Q: What surface of the target does this binder cover?

A: A mostly helical patch, with adjoining loops, on a NADAR domain-containing protein from Meloidogyne. All structures and binding effects discussed here are computed, not measured.

Q: The target sequence is: MIPFYSTTKEYFQFSNFHLVKFNIEGKVYLSTENYYQSSKAEFFNATNEIIAKISNEKPPIAKSLAHQIEINSPLTKIIDWQAVKVNIMKKGLEAKFSQNHELLNLLLLRRIKLLWKPRHQIPSGRWS

The starting antibody Fv is: VH: EVQLVESGGGLVQPGGSLRLSCAASGYTSRFRHINWVRQAPGKGLEWMGWIFTASDYAIYADSVKGRFTFSLDTSKSTAYLQMNSLRAEDTAVYYCARDGGQSPMAYWGQGTLVTVSS VL: DIQMTQSPSSLSASVGDRVTITCKASQNINSYLAWYQQKPGKAPKALIYSASTLQSGVPYRFSGSGSGTDFTLTISSLQPEDFATYYCQQYYSSRVTFGQGTKVEIK

Backbone model:
Amino acid sequence: MIPFYSTTKEYFQFSNFHLVKFNIEGKVYLSTENYYQSSKAEFFNATNEIIAKISNEKPPIAKSLAHQIEINSPLTKIIDWQAVKVNIMKKGLEAKFSQNHELLNLLLLRRIKLLWKPRHQIPSGRWS
Amino acid sequence: EVQLVESGGGLVQPGGSLRLSCAASGYTSRFRHINWVRQAPGKGLEWMGWIFTASDYAIYADSVKGRFTFSLDTSKSTAYLQMNSLRAEDTAVYYCARDGGQSPMAYWGQGTLVTVSS
Amino acid sequence: DIQMTQSPSSLSASVGDRVTITCKASQNINSYLAWYQQKPGKAPKALIYSASTLQSGVPYRFSGSGSGTDFTLTISSLQPEDFATYYCQQYYSSRVTFGQGTKVEIK
Repeated sequence: MIPFYSTTKEYFQFSNFHLVKFNIEGKVYLSTENYYQSSKAEFFNATNEIIAKISNEKPPIAKSLAHQIEINSPLTKIIDWQAVKVNIMKKGLEAKFSQNHELLNLLLLRRIKLLWKPRHQIPSGRWS
Repeated sequence: EVQLVESGGGLVQPGGSLRLSCAASGYTSRFRHINWVRQAPGKGLEWMGWIFTASDYAIYADSVKGRFTFSLDTSKSTAYLQMNSLRAEDTAVYYCARDGGQSPMAYWGQGTLVTVSS
Repeated sequence: DIQMTQSPSSLSASVGDRVTITCKASQNINSYLAWYQQKPGKAPKALIYSASTLQSGVPYRFSGSGSGTDFTLTISSLQPEDFATYYCQQYYSSRVTFGQGTKVEIK
């Protein structure tokens, strides 16, 4: 998971809600958020119809639908999800950036820009 | 359609090890639970645990925890059951079963027999 | 773990009979209950999930009901191919458990 969401317009493409297609195991996803939330719904045994809806819905709506499924699930399963969810987000982000070279290049430029002018690009000058 | 085929069963001595395979076809990319269930001769069904196909996260029944390990090779659409320190009471037909979304064990393989005997 | 208790352990019935099998959970499992049929030498076959939803391809003579702790599988008119062992199974918990089984035999 990205440690925190992008806080500037310049890097809106890093948002999990940003619409950019990528493929995971033969299925195309519209955003990292759609992949994450449809995977969450699958973990909580939602119907294939609901999972497909979440996969294709607007990211904020997909998040809300999957949240409702989670809160109606047994506590032990909610706890188990905490162990699984990080790997799901990581897989989604890896696919997003590895399959969209312009986004990968933008990520690399962001890191180079931070190295050259850290006090202009990091208001606090630190990440801790 | 989802099909599951177990393999790797056979005769093994107490204290031995054996690895079972569960080969899936039809769907291998969905985040689903793969359950392992066994049945001793003349007995009922015993759930041994599951693994979630999108990760290495697994839950084990107390009867097998520490001796059995589940794993996945998603590139081969195959789940594995590594059995160590086998005992006579592990003699059973071993099944793998996948959920079908809301259905917890919609698809079952035919089973593979493991016999633990001197 | 959640204990699942089936009644009866076995029963004898004739073709055409209405057969009822019950399953009781040791705690509330909402409707997270499934039923399976197993014939000798064969793998279990899924019949019902979510307490009352028929699996695809299962004949309509099979029905399920109940919620909470008390569940029922009903076969409205027993057929020759229905002589088998039936298992209930909860999946409310991540730690799945089966009932001990109910054997349905020809009278």

How do we tell their residues apart?

A: HC and LC mark the antibody's heavy and light chains, each numbered sequentially. Unmarked residues belong to the target.

Q: HC Tyr57, in CDR-H2, hydrogen-bonds to Asp80 and lies against it, Ala83 and Val84. Is the HC Tyr57 to Arg mutant a weaker or stronger partner for the target?

A: Weaker, the predictions suggest. Its pose is uncertain, but a positive charge near Asp80 seems a poor substitute for the ring's packing.

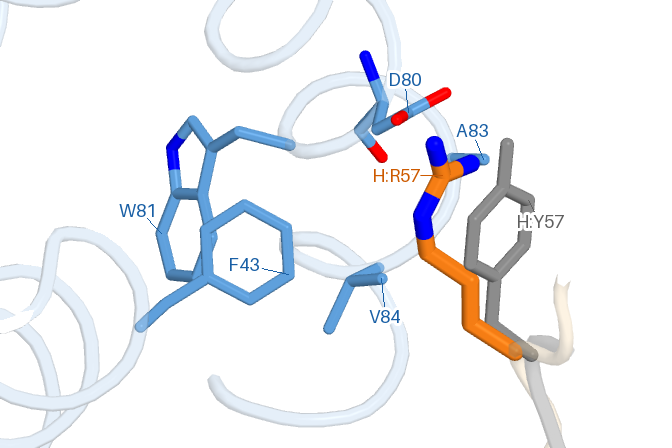
HC Tyr57 (gray) to Arg (orange), overlaid on the parent's pose, with target Asp80, Ala83 and Val84 in blue. These views use one predicted model apiece and draw its polar contacts as dashes; the discussion ignores those that don't recur across predictions.

Q: LC Ser94, in CDR-L3, also hydrogen-bonds to Asp80. Does binding get worse or better with LC Ser94 to Arg?

A: Worse, by prediction. No reliable pose emerges, though arginine may be too long for serine's place.

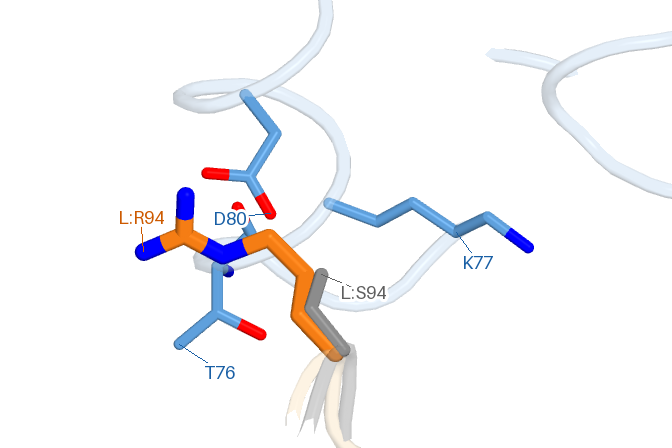
LC Ser94 to Arg, overlaid on the parent's pose, with target Thr76, Lys77 and Asp80.

Q: What's the likely effect of HC Tyr57 to Ser, which keeps a hydroxyl but removes the ring covering Ala83 and Val84?

A: A predicted loss in binding, so the starting design remains the parent. The new contacts are unclear, but both replacements here suggest that the ring matters.

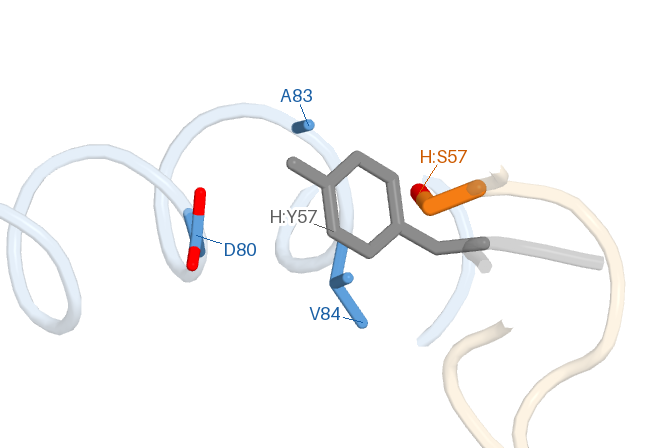
HC Tyr57 to Ser, with target Asp80, Ala83 and Val84.

Q: HC Asp99, in CDR-H3, only grazes Asn45. Does HC Asp99 to Ser make a weaker or stronger partner?

A: Stronger, as modelled, and this mutant becomes the parent. Serine also just brushes Asn45, so contacts don't explain the gain. Shedding a poorly accommodated charge might.

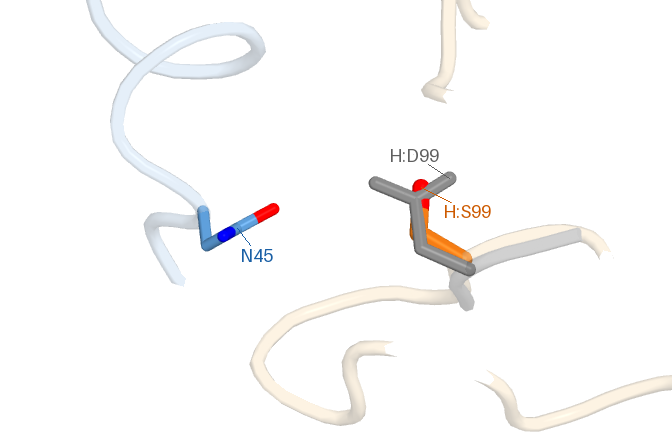
HC Asp99 to Ser, with target Asn45.

Q: In this parent, HC Phe52 of CDR-H2 rests against Glu42, Phe43 and Val84. Is binding worse or better with HC Phe52 to Met?

A: Worse is the prediction. There is no dependable pose, but flexible methionine probably fills this site less well than a rigid, flat ring.

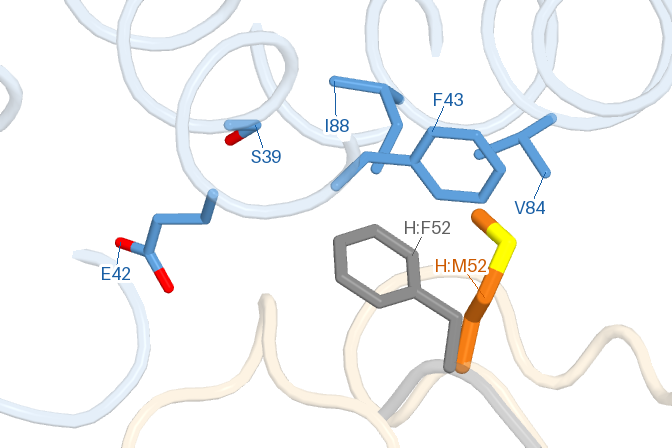
HC Phe52 to Met, overlaid on the parent's pose, with target Glu42, Phe43 and Val84.

Q: HC Ser99 scarcely reaches Asn45. What's the likely effect of HC Ser99 to His?

A: No real change in computed binding, so serine stays. Histidine leans on Asn45 and hydrogen-bonds to it, perhaps only repaying the cost of displacing water. Both do without aspartate's negative charge, which may matter more.

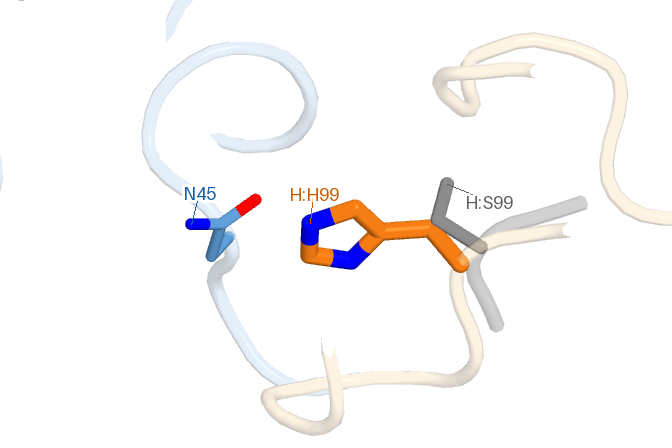
HC Ser99 to His, with target Asn45.

Q: HC Phe31, in CDR-H1, touches Glu25 and Tyr35, and its backbone hydrogen-bonds to Glu42. LC Tyr92, in CDR-L3, sits against Pro74. Do HC Phe31 to Tyr and LC Tyr92 to Arg together make a weaker or stronger partner?

A: Apparently neither, in the predictions, and the parent stands. The new tyrosine hydrogen-bonds to Tyr35, contacts Ser39 and Glu42, and keeps the backbone bond but leaves Glu25. Arginine still meets Pro74. The replacements could each be neutral or could cancel out.

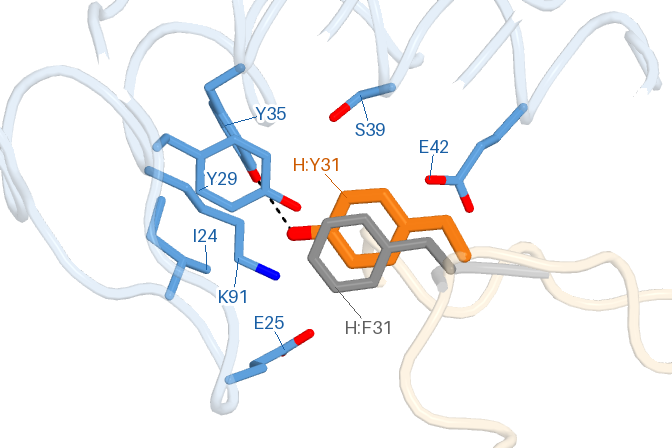
HC Phe31 to Tyr, with target Glu25, Tyr35, Ser39 and Glu42.

Q: LC Ser93, in CDR-L3, lightly brushes Thr76. Can you tell me whether binding gets worse or better with LC Ser93 to Arg?

A: Worse, as computed, so serine is retained. The pose is unresolved, and poor tolerance of bulk or positive charge is only a guess.

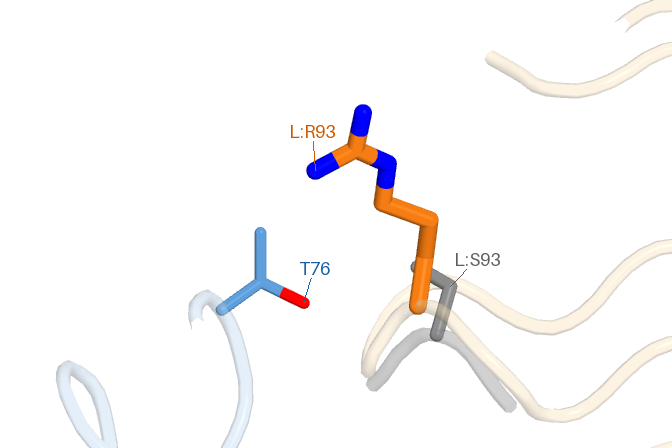
LC Ser93 to Arg, with target Thr76.

Q: HC Ser29, in CDR-H1, has no lasting target contact, while LC Ser94 hydrogen-bonds to Asp80 and, through its backbone, Thr76. What's the likely effect of HC Ser29 to Trp with LC Ser94 to Lys?

A: A large predicted loss, with no trustworthy pose. Lysine may share arginine's difficulty at LC position 94, but the tryptophan could contribute too. Neither is kept.

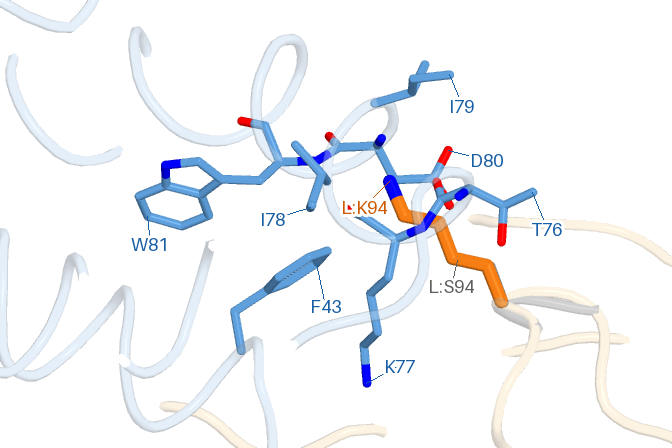
LC Ser94 to Lys, overlaid on the parent's pose, with target Thr76, Lys77 and Asp80.

Q: HC Gln102, in CDR-H3, rests on Thr47. Is the HC Gln102 to Glu mutant a weaker or stronger partner?

A: Stronger, it appears from the modelling, making it the new parent. Glutamate has a similar shape and keeps the Thr47 contact, so its charge may be responsible, though no salt bridge appears.

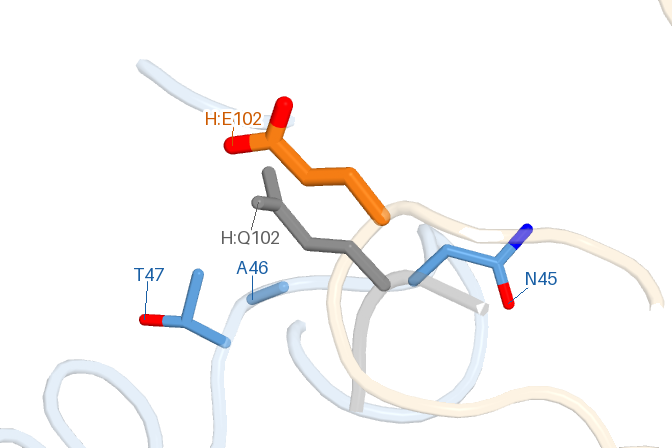
HC Gln102 to Glu, with target Asn45, Ala46 and Thr47.

Q: HC His33, in CDR-H1, lies against Phe43, and HC Gly100, in CDR-H3, makes no consistent contact. Does binding get worse or better with HC His33 to Phe plus HC Gly100 to Asp?

A: Better, by prediction, and both carry forward. Phenylalanine still meets Phe43, while aspartate finds no regular partner. A less polar ring may suit Phe43, or aspartate may steady its loop, but their contributions can't be separated.

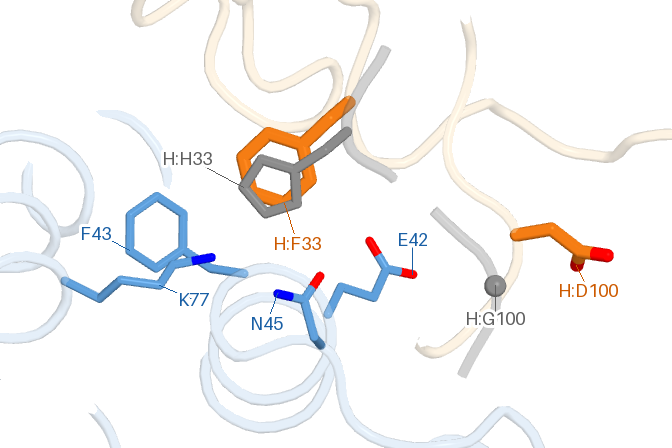
HC His33 to Phe and HC Gly100 to Asp, with target Glu42, Phe43, Asn45 and Lys77.

Q: Neither HC Thr53 in CDR-H2 nor HC Ala106 in CDR-H3 holds a contact with the target. What's the likely effect of HC Thr53 to Pro with HC Ala106 to Glu?

A: A computed gain in binding, so both join the parent. Proline's backbone hydrogen-bonds to Lys91, while glutamate has no stable contact. New hydrogen bonds also link HC Arg30 to Tyr29, the HC Ala54 backbone to Tyr35, and HC Ser55 to the Val84 backbone. Proline may set the loop's shape, although neither replacement is assessed alone.

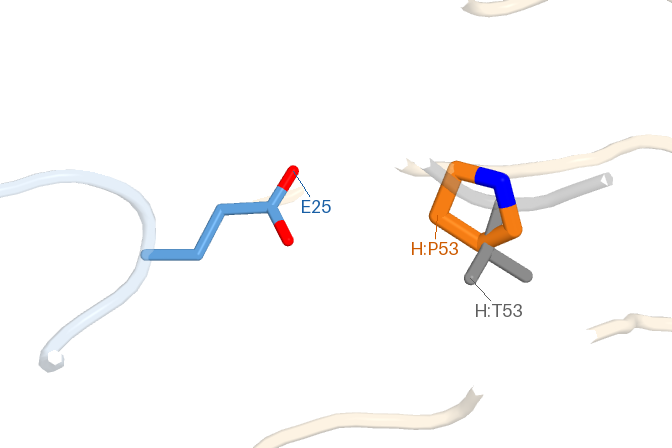
HC Thr53 to Pro, with target Glu25.

Q: HC Ala54, in CDR-H2, now has that backbone bond to Tyr35. Does HC Ala54 to Tyr give a weaker or stronger partner?

A: Far weaker, the predictions say, so alanine stays. Tyrosine hydrogen-bonds to Glu42 and presses against it and Ile88. However, HC Ser55 loses its bond to Val84, and HC Asp56 loses a salt bridge with Lys91. The bulky ring probably displaces the loop.

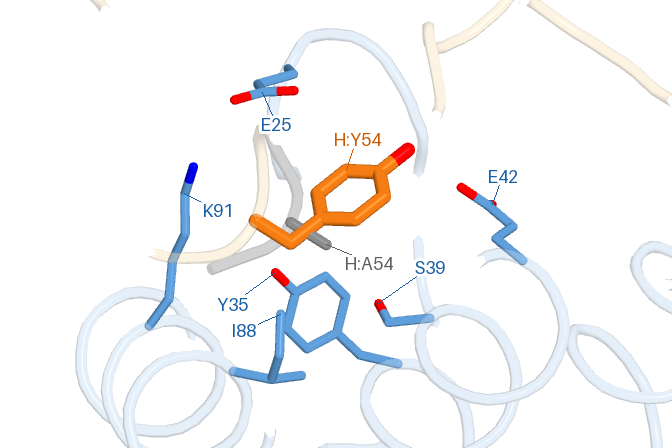
HC Ala54 to Tyr, with target Tyr35, Glu42, Ile88 and Lys91.

Q: HC Phe52 still contacts Glu42, Phe43 and Val84. Is binding worse or better with HC Phe52 to Tyr?

A: Worse, as modelled. Tyrosine hydrogen-bonds to Glu42 and the Ser39 backbone while still touching Phe43 and Val84. But the HC Ala54 backbone switches from Tyr35 to Lys91, and the bonds from HC Arg30 to Tyr29 and HC Ser55 to Val84 disappear. Accommodating the hydroxyl seems to disturb its neighbours.

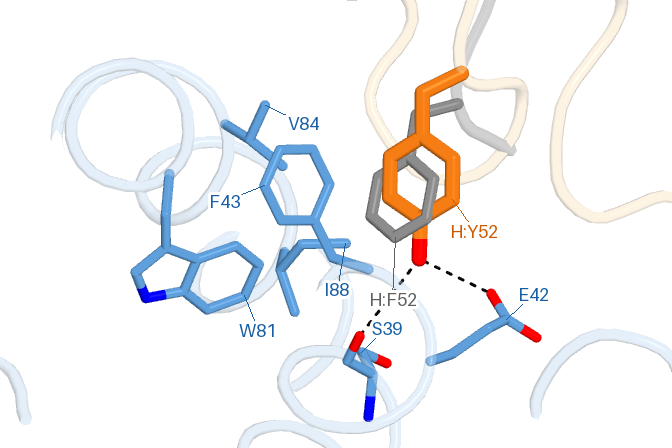
HC Phe52 to Tyr, with target Ser39, Glu42, Phe43 and Val84.

Q: Which design comes out best overall?

A: The one combining HC His33 to Phe, HC Thr53 to Pro, HC Asp99 to Ser, HC Gly100 to Asp, HC Gln102 to Glu and HC Ala106 to Glu. It is predicted to bind far better than the start, with a confidently modelled interface.

Its sequence is: VH: EVQLVESGGGLVQPGGSLRLSCAASGYTSRFRFINWVRQAPGKGLEWMGWIFPASDYAIYADSVKGRFTFSLDTSKSTAYLQMNSLRAEDTAVYYCARSDGESPMEYWGQGTLVTVSS VL: DIQMTQSPSSLSASVGDRVTITCKASQNINSYLAWYQQKPGKAPKALIYSASTLQSGVPYRFSGSGSGTDFTLTISSLQPEDFATYYCQQYYSSRVTFGQGTKVEIK

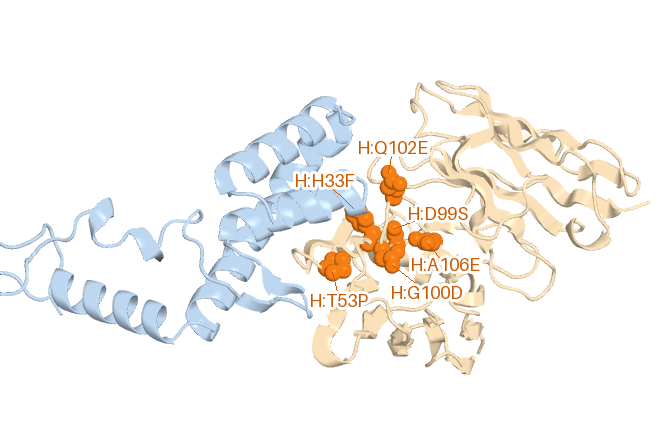
The final complex, with the target pale blue, the binder pale orange and side chains that differ from the start as orange spheres.

Q: What does this target want from a binder?

A: The predictions favor aromatic rings over its hydrophobic patch: HC Phe33, HC Trp50 and HC Phe52 around Phe43, and HC Tyr57 on Ala83 and Val84. Polar contacts surround them, including salt bridges from HC Arg30 to Glu42 and HC Asp56 to Lys91, and a hydrogen bond from the small LC Ser94 to Asp80. They also favor a compact CDR-H2 with HC Pro53 and HC Ala54, an uncharged residue at HC position 99, and HC Glu102 beside Thr47.

They disfavor removing the rings at HC positions 52 and 57, adding a hydroxyl to HC Phe52, a bulky residue at HC position 54, and long, positive side chains at LC positions 93 and 94. Extra hydrogen bonds are not expected to help when they cost neighbouring residues theirs.